# Mutations in a minibinder against a CENP-V/GFA domain-containing protein

The target was a CENP-V/GFA domain-containing protein from Alphaproteobacteria.

Target sequence: MRRARPRASLRAMSKMPQLGLIATCDCGAVTLHASGRAISMFQCACLNCQKVSGGGHSSVVLLPAEAVRVTGATKSVVRPADSGAKFTRHFCPECGTTLFAQSSRAPAFRIVPAGLFAGQNEWFAPNQLIFARSHQDWDRLAENLPRHQAYRPEASS

Starting binder sequence: GKARILEILQEAQNLVDDFKKNGTNEDDAEAAEDRMYEFEPQFDAEMDEAFGKEVTEDQGMDFFLALIIIMWQLVKAVEKVLAQ

Folding the sequences together gives this model.
Amino acid sequence: MRRARPRASLRAMSKMPQLGLIATCDCGAVTLHASGRAISMFQCACLNCQKVSGGGHSSVVLLPAEAVRVTGATKSVVRPADSGAKFTRHFCPECGTTLFAQSSRAPAFRIVPAGLFAGQNEWFAPNQLIFARSHQDWDRLAENLPRHQAYRPEASS
Amino acid sequence: GKARILEILQEAQNLVDDFKKNGTNEDDAEAAEDRMYEFEPQFDAEMDEAFGKEVTEDQGMDFFLALIIIMWQLVKAVEKVLAQ
């Protein structure tokens, strides 16, 4: 019998870190303030996340919308999501750094790249990799990170 | 498929709404949390069915996000009840 790895539980959500961070885009023109408890931390290897991050996966901290304030001018791009929602990514038009994304299906959330907090992101502890089907071997991740092909746990062996 | 994912999400939201209306104590909270955990494997199976056939530029993340927001609502509702 293969031991199943626990997926993030409701009780794990209450243990997420309380953030009080300020980060800027690479050029400094846009500032994001994060003040609140993280809701979830995960990684995604879908092809869109690979293209947007420029690596083999995205690293996401999910925050309540009211925990995130942005000052400075951003530009946005919208793409349709398979749920029928709009997925909007907000970035600095001067340097291209992504500040956050949002989905119209989940307006209470802000999707923030962990990398925006470079130098101050030691708290980042993702609990899963979604869309693992597209993950590439050259992209090394934590040994114990649960992997889901789309969302499904790996088959028992 | 995708329609079944939305049904599962609606059923999970109904559970949260019912707990907010009728939940009063730790036993109610534990029952609601146990019921919520039953939705996760159903959701996972339907996500794999809907998105698992080939590598594409799908944006299925926002279905995942919707489940996360529903679970988070339950966490907040439980915290409120147990703080009283």

All structures were predicted, and every outcome came from scoring the modelled interface, not from measurement.

## Candidate 1: E57H

E57H, in binder helix 3, ranked about level with the start, which remained the running best. Glutamate had formed salt bridges with target K51 and R79, whereas histidine only grazed target L47, N48 and K51. Binder M47 gained contact with target F131. The salt bridges appeared dispensable in this setting.

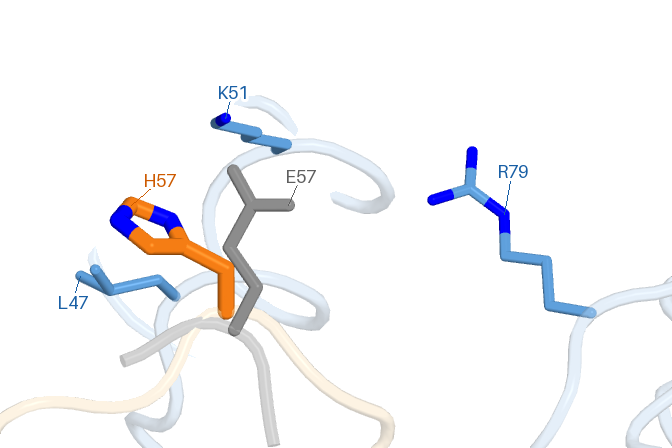
E57H, with the old side chain in gray, the new one in orange and target L47, K51 and R79 in blue. These views use one predicted model apiece and draw its polar contacts as dashes; the discussion ignores those that don't recur across predictions.

## Candidate 2: D58R

The helix 3 mutation D58R underperformed in silico. Arginine replaced a like-charge pairing with target D82 by a salt bridge and lay against target L47. However, the binder shifted, gaining salt bridges elsewhere but losing others, along with the hydrogen bond from its D62 to target S83. The rearrangement may have outweighed the local charge match.

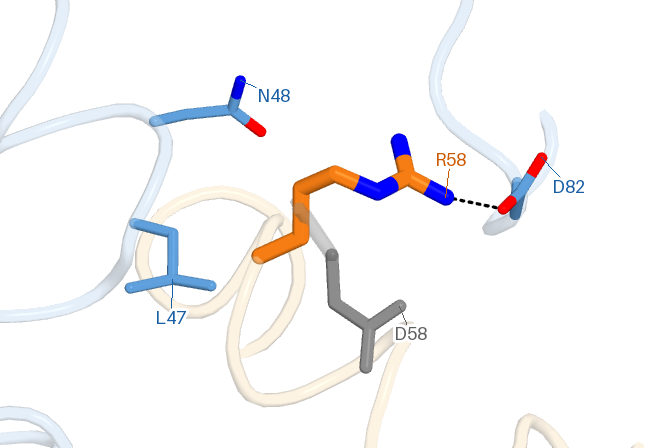
D58R beside target L47, N48 and D82.

## Candidate 3: F64W

Predicted affinity fell with F64W in helix 3. Phenylalanine had rested against target F42, Q128, I130 and Y151. Tryptophan kept most of these neighbours but exchanged I130 for target R152, suggesting that the larger ring fitted this largely hydrophobic patch less well.

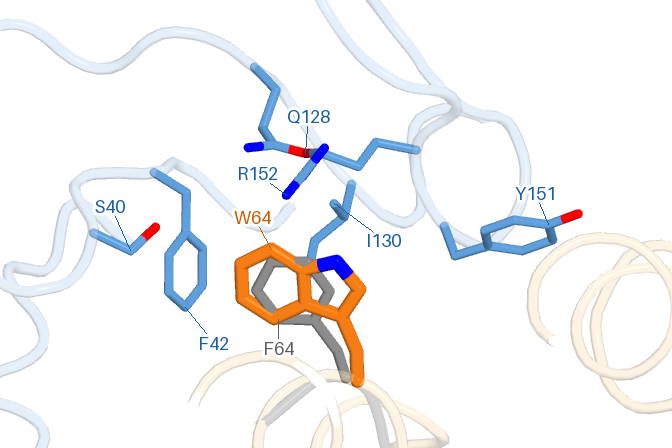
F64W among target S40, F42, Q128, I130, Y151 and R152.

## Candidate 4: F64I

At the same position, F64I left the ranking essentially unchanged and was not kept. Isoleucine gave up target F42 and Q128, retained I130 and Y151, and added F131. An aromatic ring therefore seemed unnecessary here, provided that a hydrophobic side chain still reached target I130.

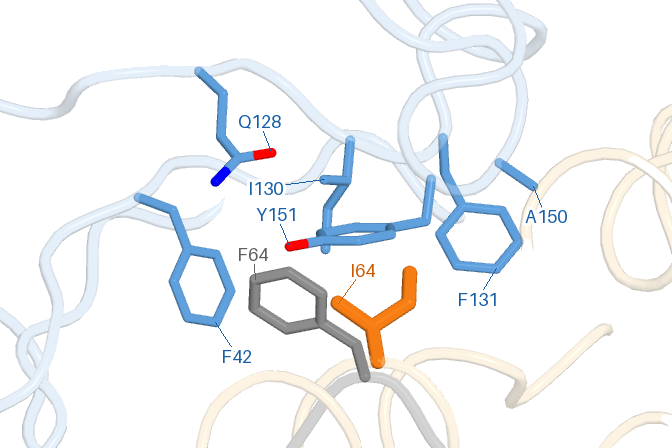
F64I among target F42, Q128, I130, F131, A150 and Y151.

## Candidate 5: M36N

The candidate carrying M36N in helix 2 ranked far worse. Methionine had made hydrophobic contact with target L10, a role poorly suited to the shorter, polar asparagine. The variant could not be placed reliably on the target, so this explanation remained tentative.

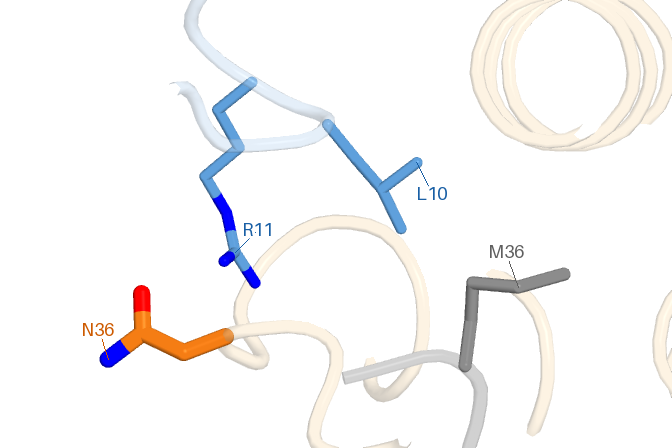
M36N near target L10 and R11, with the variant overlaid on the earlier design's pose.

## Candidate 6: D44Y

D44Y, also in helix 2, was inferior by the score. Tyrosine preserved aspartate's contact with target Y151 but could not form its salt bridge with target R7. The binder moved, and its E30 paired with target R3 and R7 while other salt bridges broke. Either the lost charge or the added bulk could have been responsible.

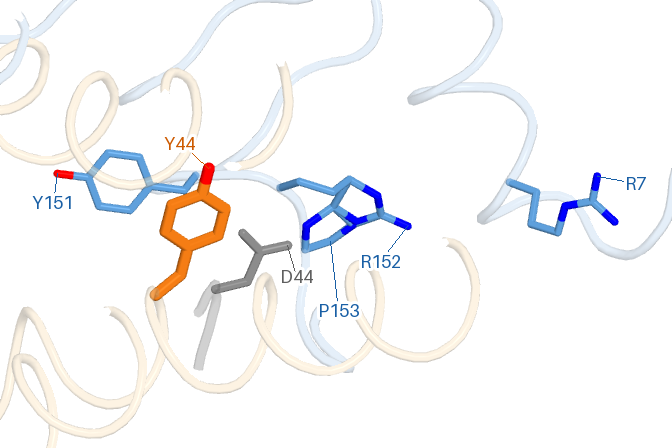
D44Y with target R7, Y151, R152 and P153.

## Candidate 7: W72L

With W72L in helix 3, the modelled interface deteriorated. Tryptophan had covered target M13, I39 and P64. Leucine reached target F109 in place of P64, and binder I68 lost contact with target M13. This nonpolar surface apparently favored a broad side chain.

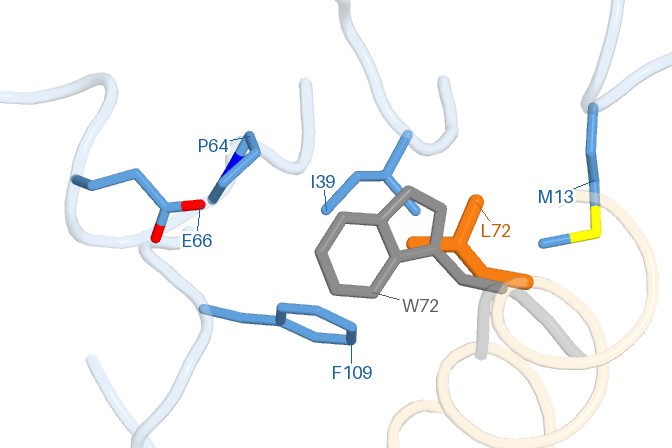
W72L against target M13, I39, P64, E66 and F109.

## Candidate 8: F43L

F43L in helix 2 made no appreciable difference to the score, and the start stayed the running best. Phenylalanine had leaned on target Y151, which leucine scarcely reached. In a shifted pose, binder F51 met target R133 and binder T56 hydrogen-bonded to target D82, perhaps offsetting the losses.

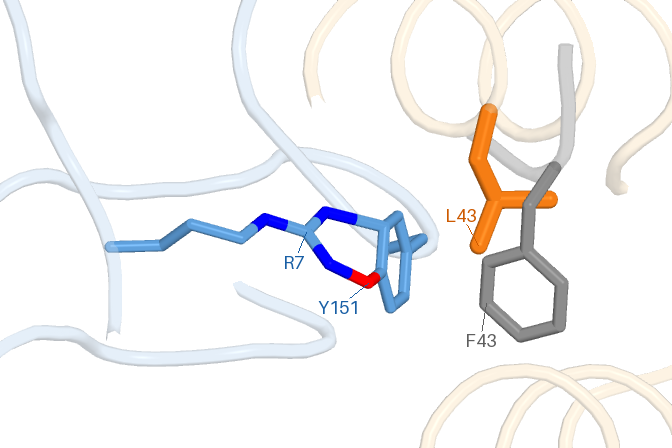
F43L near target R7 and Y151.

## Candidate 9: W72V

The helix 3 mutation W72V ranked worse. Where tryptophan had made firm contact, valine only brushed target M13, I39 and F109, and binder V75 lost its hold on target M13. As with leucine, hydrophobic character without sufficient reach seemed inadequate.

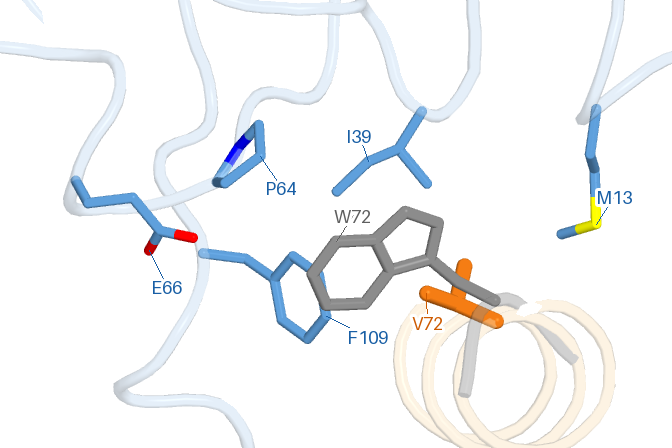
W72V with target M13, I39, P64, E66 and F109.

## Candidate 10: Y37A

Y37A in helix 2 outperformed the start in silico and became the running best. Tyrosine had lain against target L10 and hydrogen-bonded to its backbone, while alanine merely skimmed target A8. The binder repositioned, bringing its F51 onto target R133 and its T56 onto target D82, and losing salt bridges to target K51 and D82. Removing the ring may have allowed a better overall fit, but F43L had produced similar changes without benefit, so these contacts did not fully explain the gain.

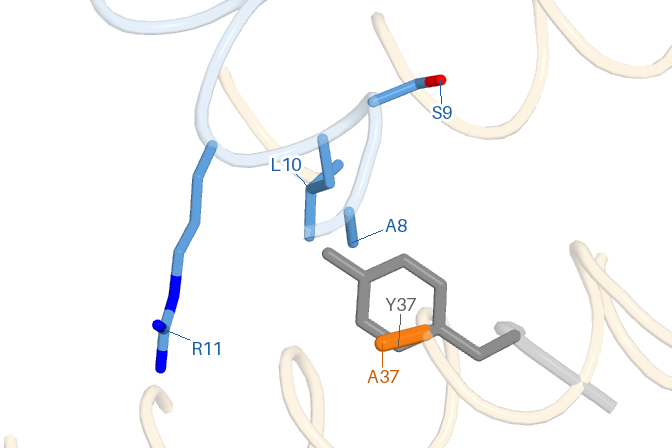
Y37A beside target A8, S9, L10 and R11.

## Candidate 11: W72L

On the Y37A background, W72L in helix 3 made predicted affinity fall sharply. Leucine kept tryptophan's contacts with target I39 and F109 but again failed to reach target P64. The pose changed, and the salt bridge from binder E79 to target R37 broke. The large ring appeared to matter even more in this setting.

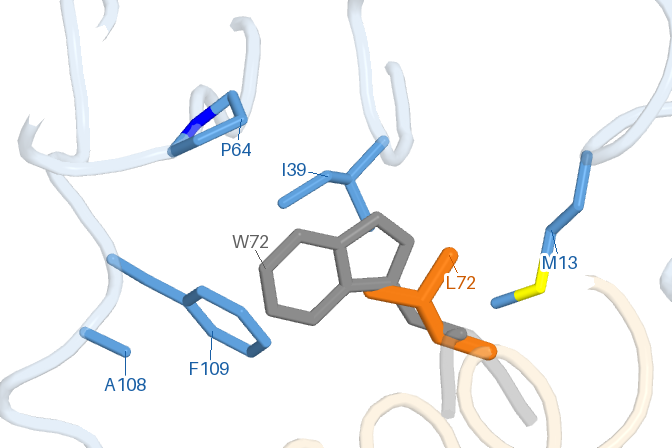
W72L among target M13, I39, P64, A108 and F109.

## Candidate 12: E79D

E79D, late in helix 3, scored on a par with the running best and was not carried forward. The shorter aspartate lost glutamate's salt bridge with target R37 and found no lasting partner. This implied that the bridge contributed little and was unlikely to account for the previous candidate's decline.

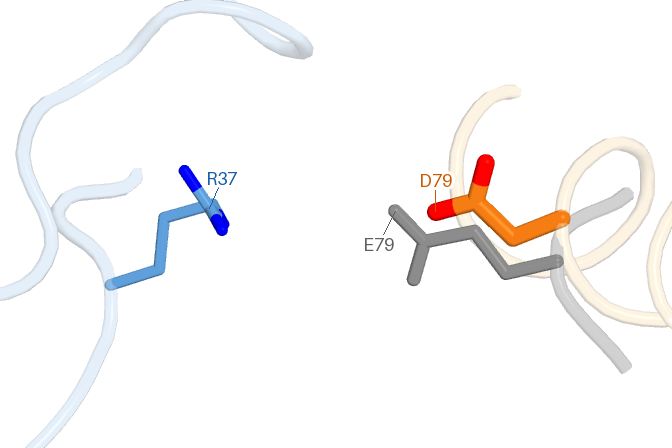
E79D opposite target R37.

## Candidate 13: D44L

The modelled interface deteriorated when D44L was introduced into helix 2. Aspartate had contacted target Y151, whereas leucine hardly met target H148, and binder F43 also lost target Y151. The running best lacked the salt bridge from this position to target R7, so that bridge could not explain both D44 results. A small acidic residue may simply have suited the site better than a bulkier, uncharged one.

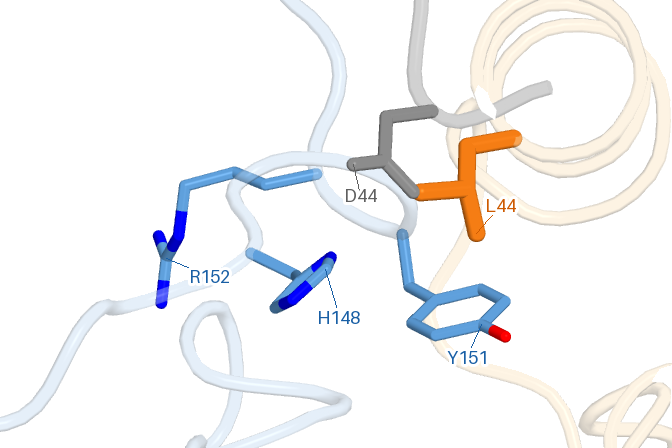
D44L near target H148, Y151 and R152.

## Candidate 14: I69Y

Predicted affinity rose with I69Y in helix 3, which joined Y37A in the running best. Isoleucine had touched target A106 and F109, while tyrosine lay against target A108 and F109. Binder L65 also gained contact with F109, although binder V75 lost target L10. The aromatic ring plausibly tightened the packing around this target loop and strand.

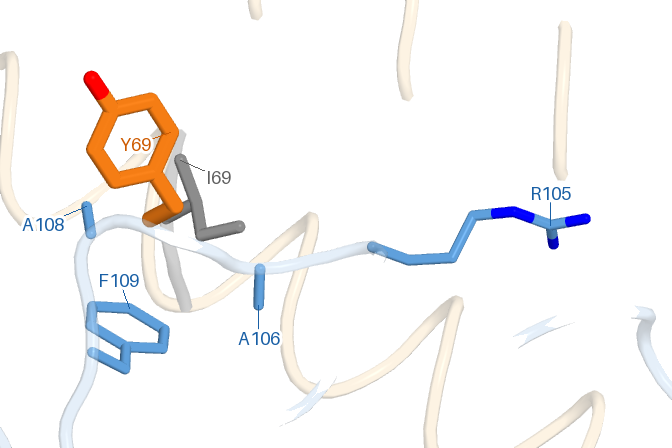
I69Y against target R105, A106, A108 and F109.

## Candidate 15: M71A

M71A in helix 3 was far inferior by the score. Methionine had spanned target S9, L10 and M13, but alanine reached only M13. More distant contacts also changed, including the loss of that between binder F51 and target A150. The long, flexible side chain probably anchored the binder to this target helix.

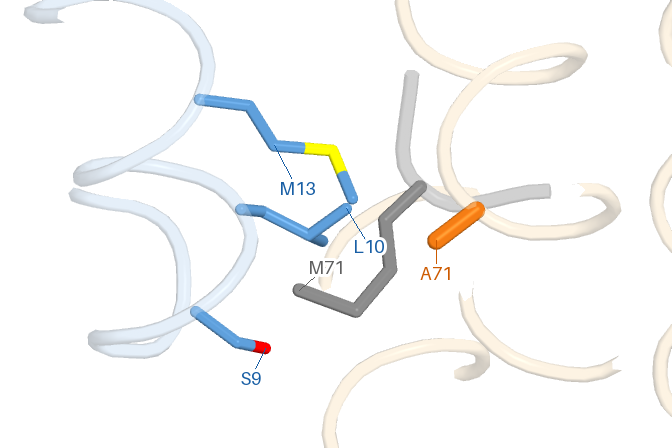
M71A beside target S9, L10 and M13.

## Candidate 16: F51A

F51A, in the loop between binder helices 2 and 3, underperformed in silico. Phenylalanine had nestled against target F131, R133 and A150. Alanine kept A150 and made a backbone hydrogen bond to R133, while binder D58 lost target D82 and binder M61 lost target F131. The hydrogen bond apparently could not replace the ring's packing.

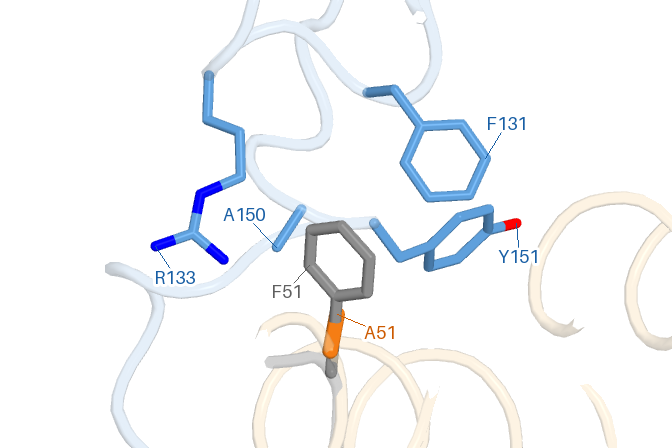
F51A among target F131, R133, A150 and Y151.

## The overall best design

The best design carried Y37A and I69Y. It ranked far better than the start, and its interface was predicted with confidence.

Final sequence: GKARILEILQEAQNLVDDFKKNGTNEDDAEAAEDRMAEFEPQFDAEMDEAFGKEVTEDQGMDFFLALIYIMWQLVKAVEKVLAQ

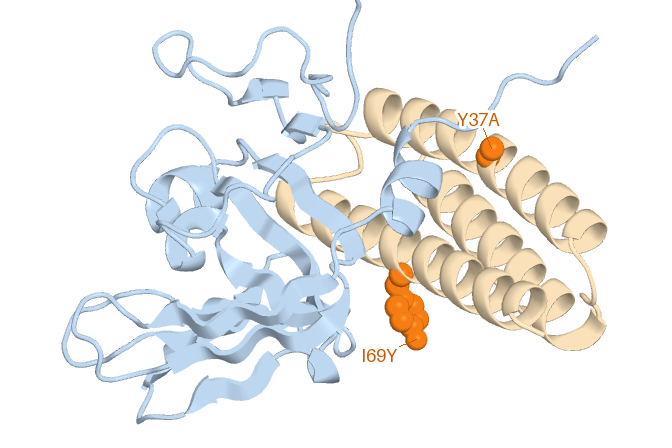
The final complex, with the target in pale blue, the binder in pale orange and the side chains from Y37A and I69Y as orange spheres.

## What the target wanted from a binder

The predictions favored a hydrophobic face on binder helix 3: a long methionine at 71 against target L10 and M13, a broad tryptophan at 72 over target M13 and I39, tyrosine at 69 beside target F109, and phenylalanine or isoleucine at 64 against target I130. Elsewhere in the binder, they favored methionine at 36, alanine over tyrosine at 37, aspartate at 44 and 58, and phenylalanine at 51.

The salt bridges from binder E57 and E79 appeared to matter less than this packing. The binder changes to avoid, according to the predictions, were smaller side chains at 51, 71 or 72, polar asparagine at 36, bulky uncharged residues at 44, tryptophan at 64 and charge reversal at 58.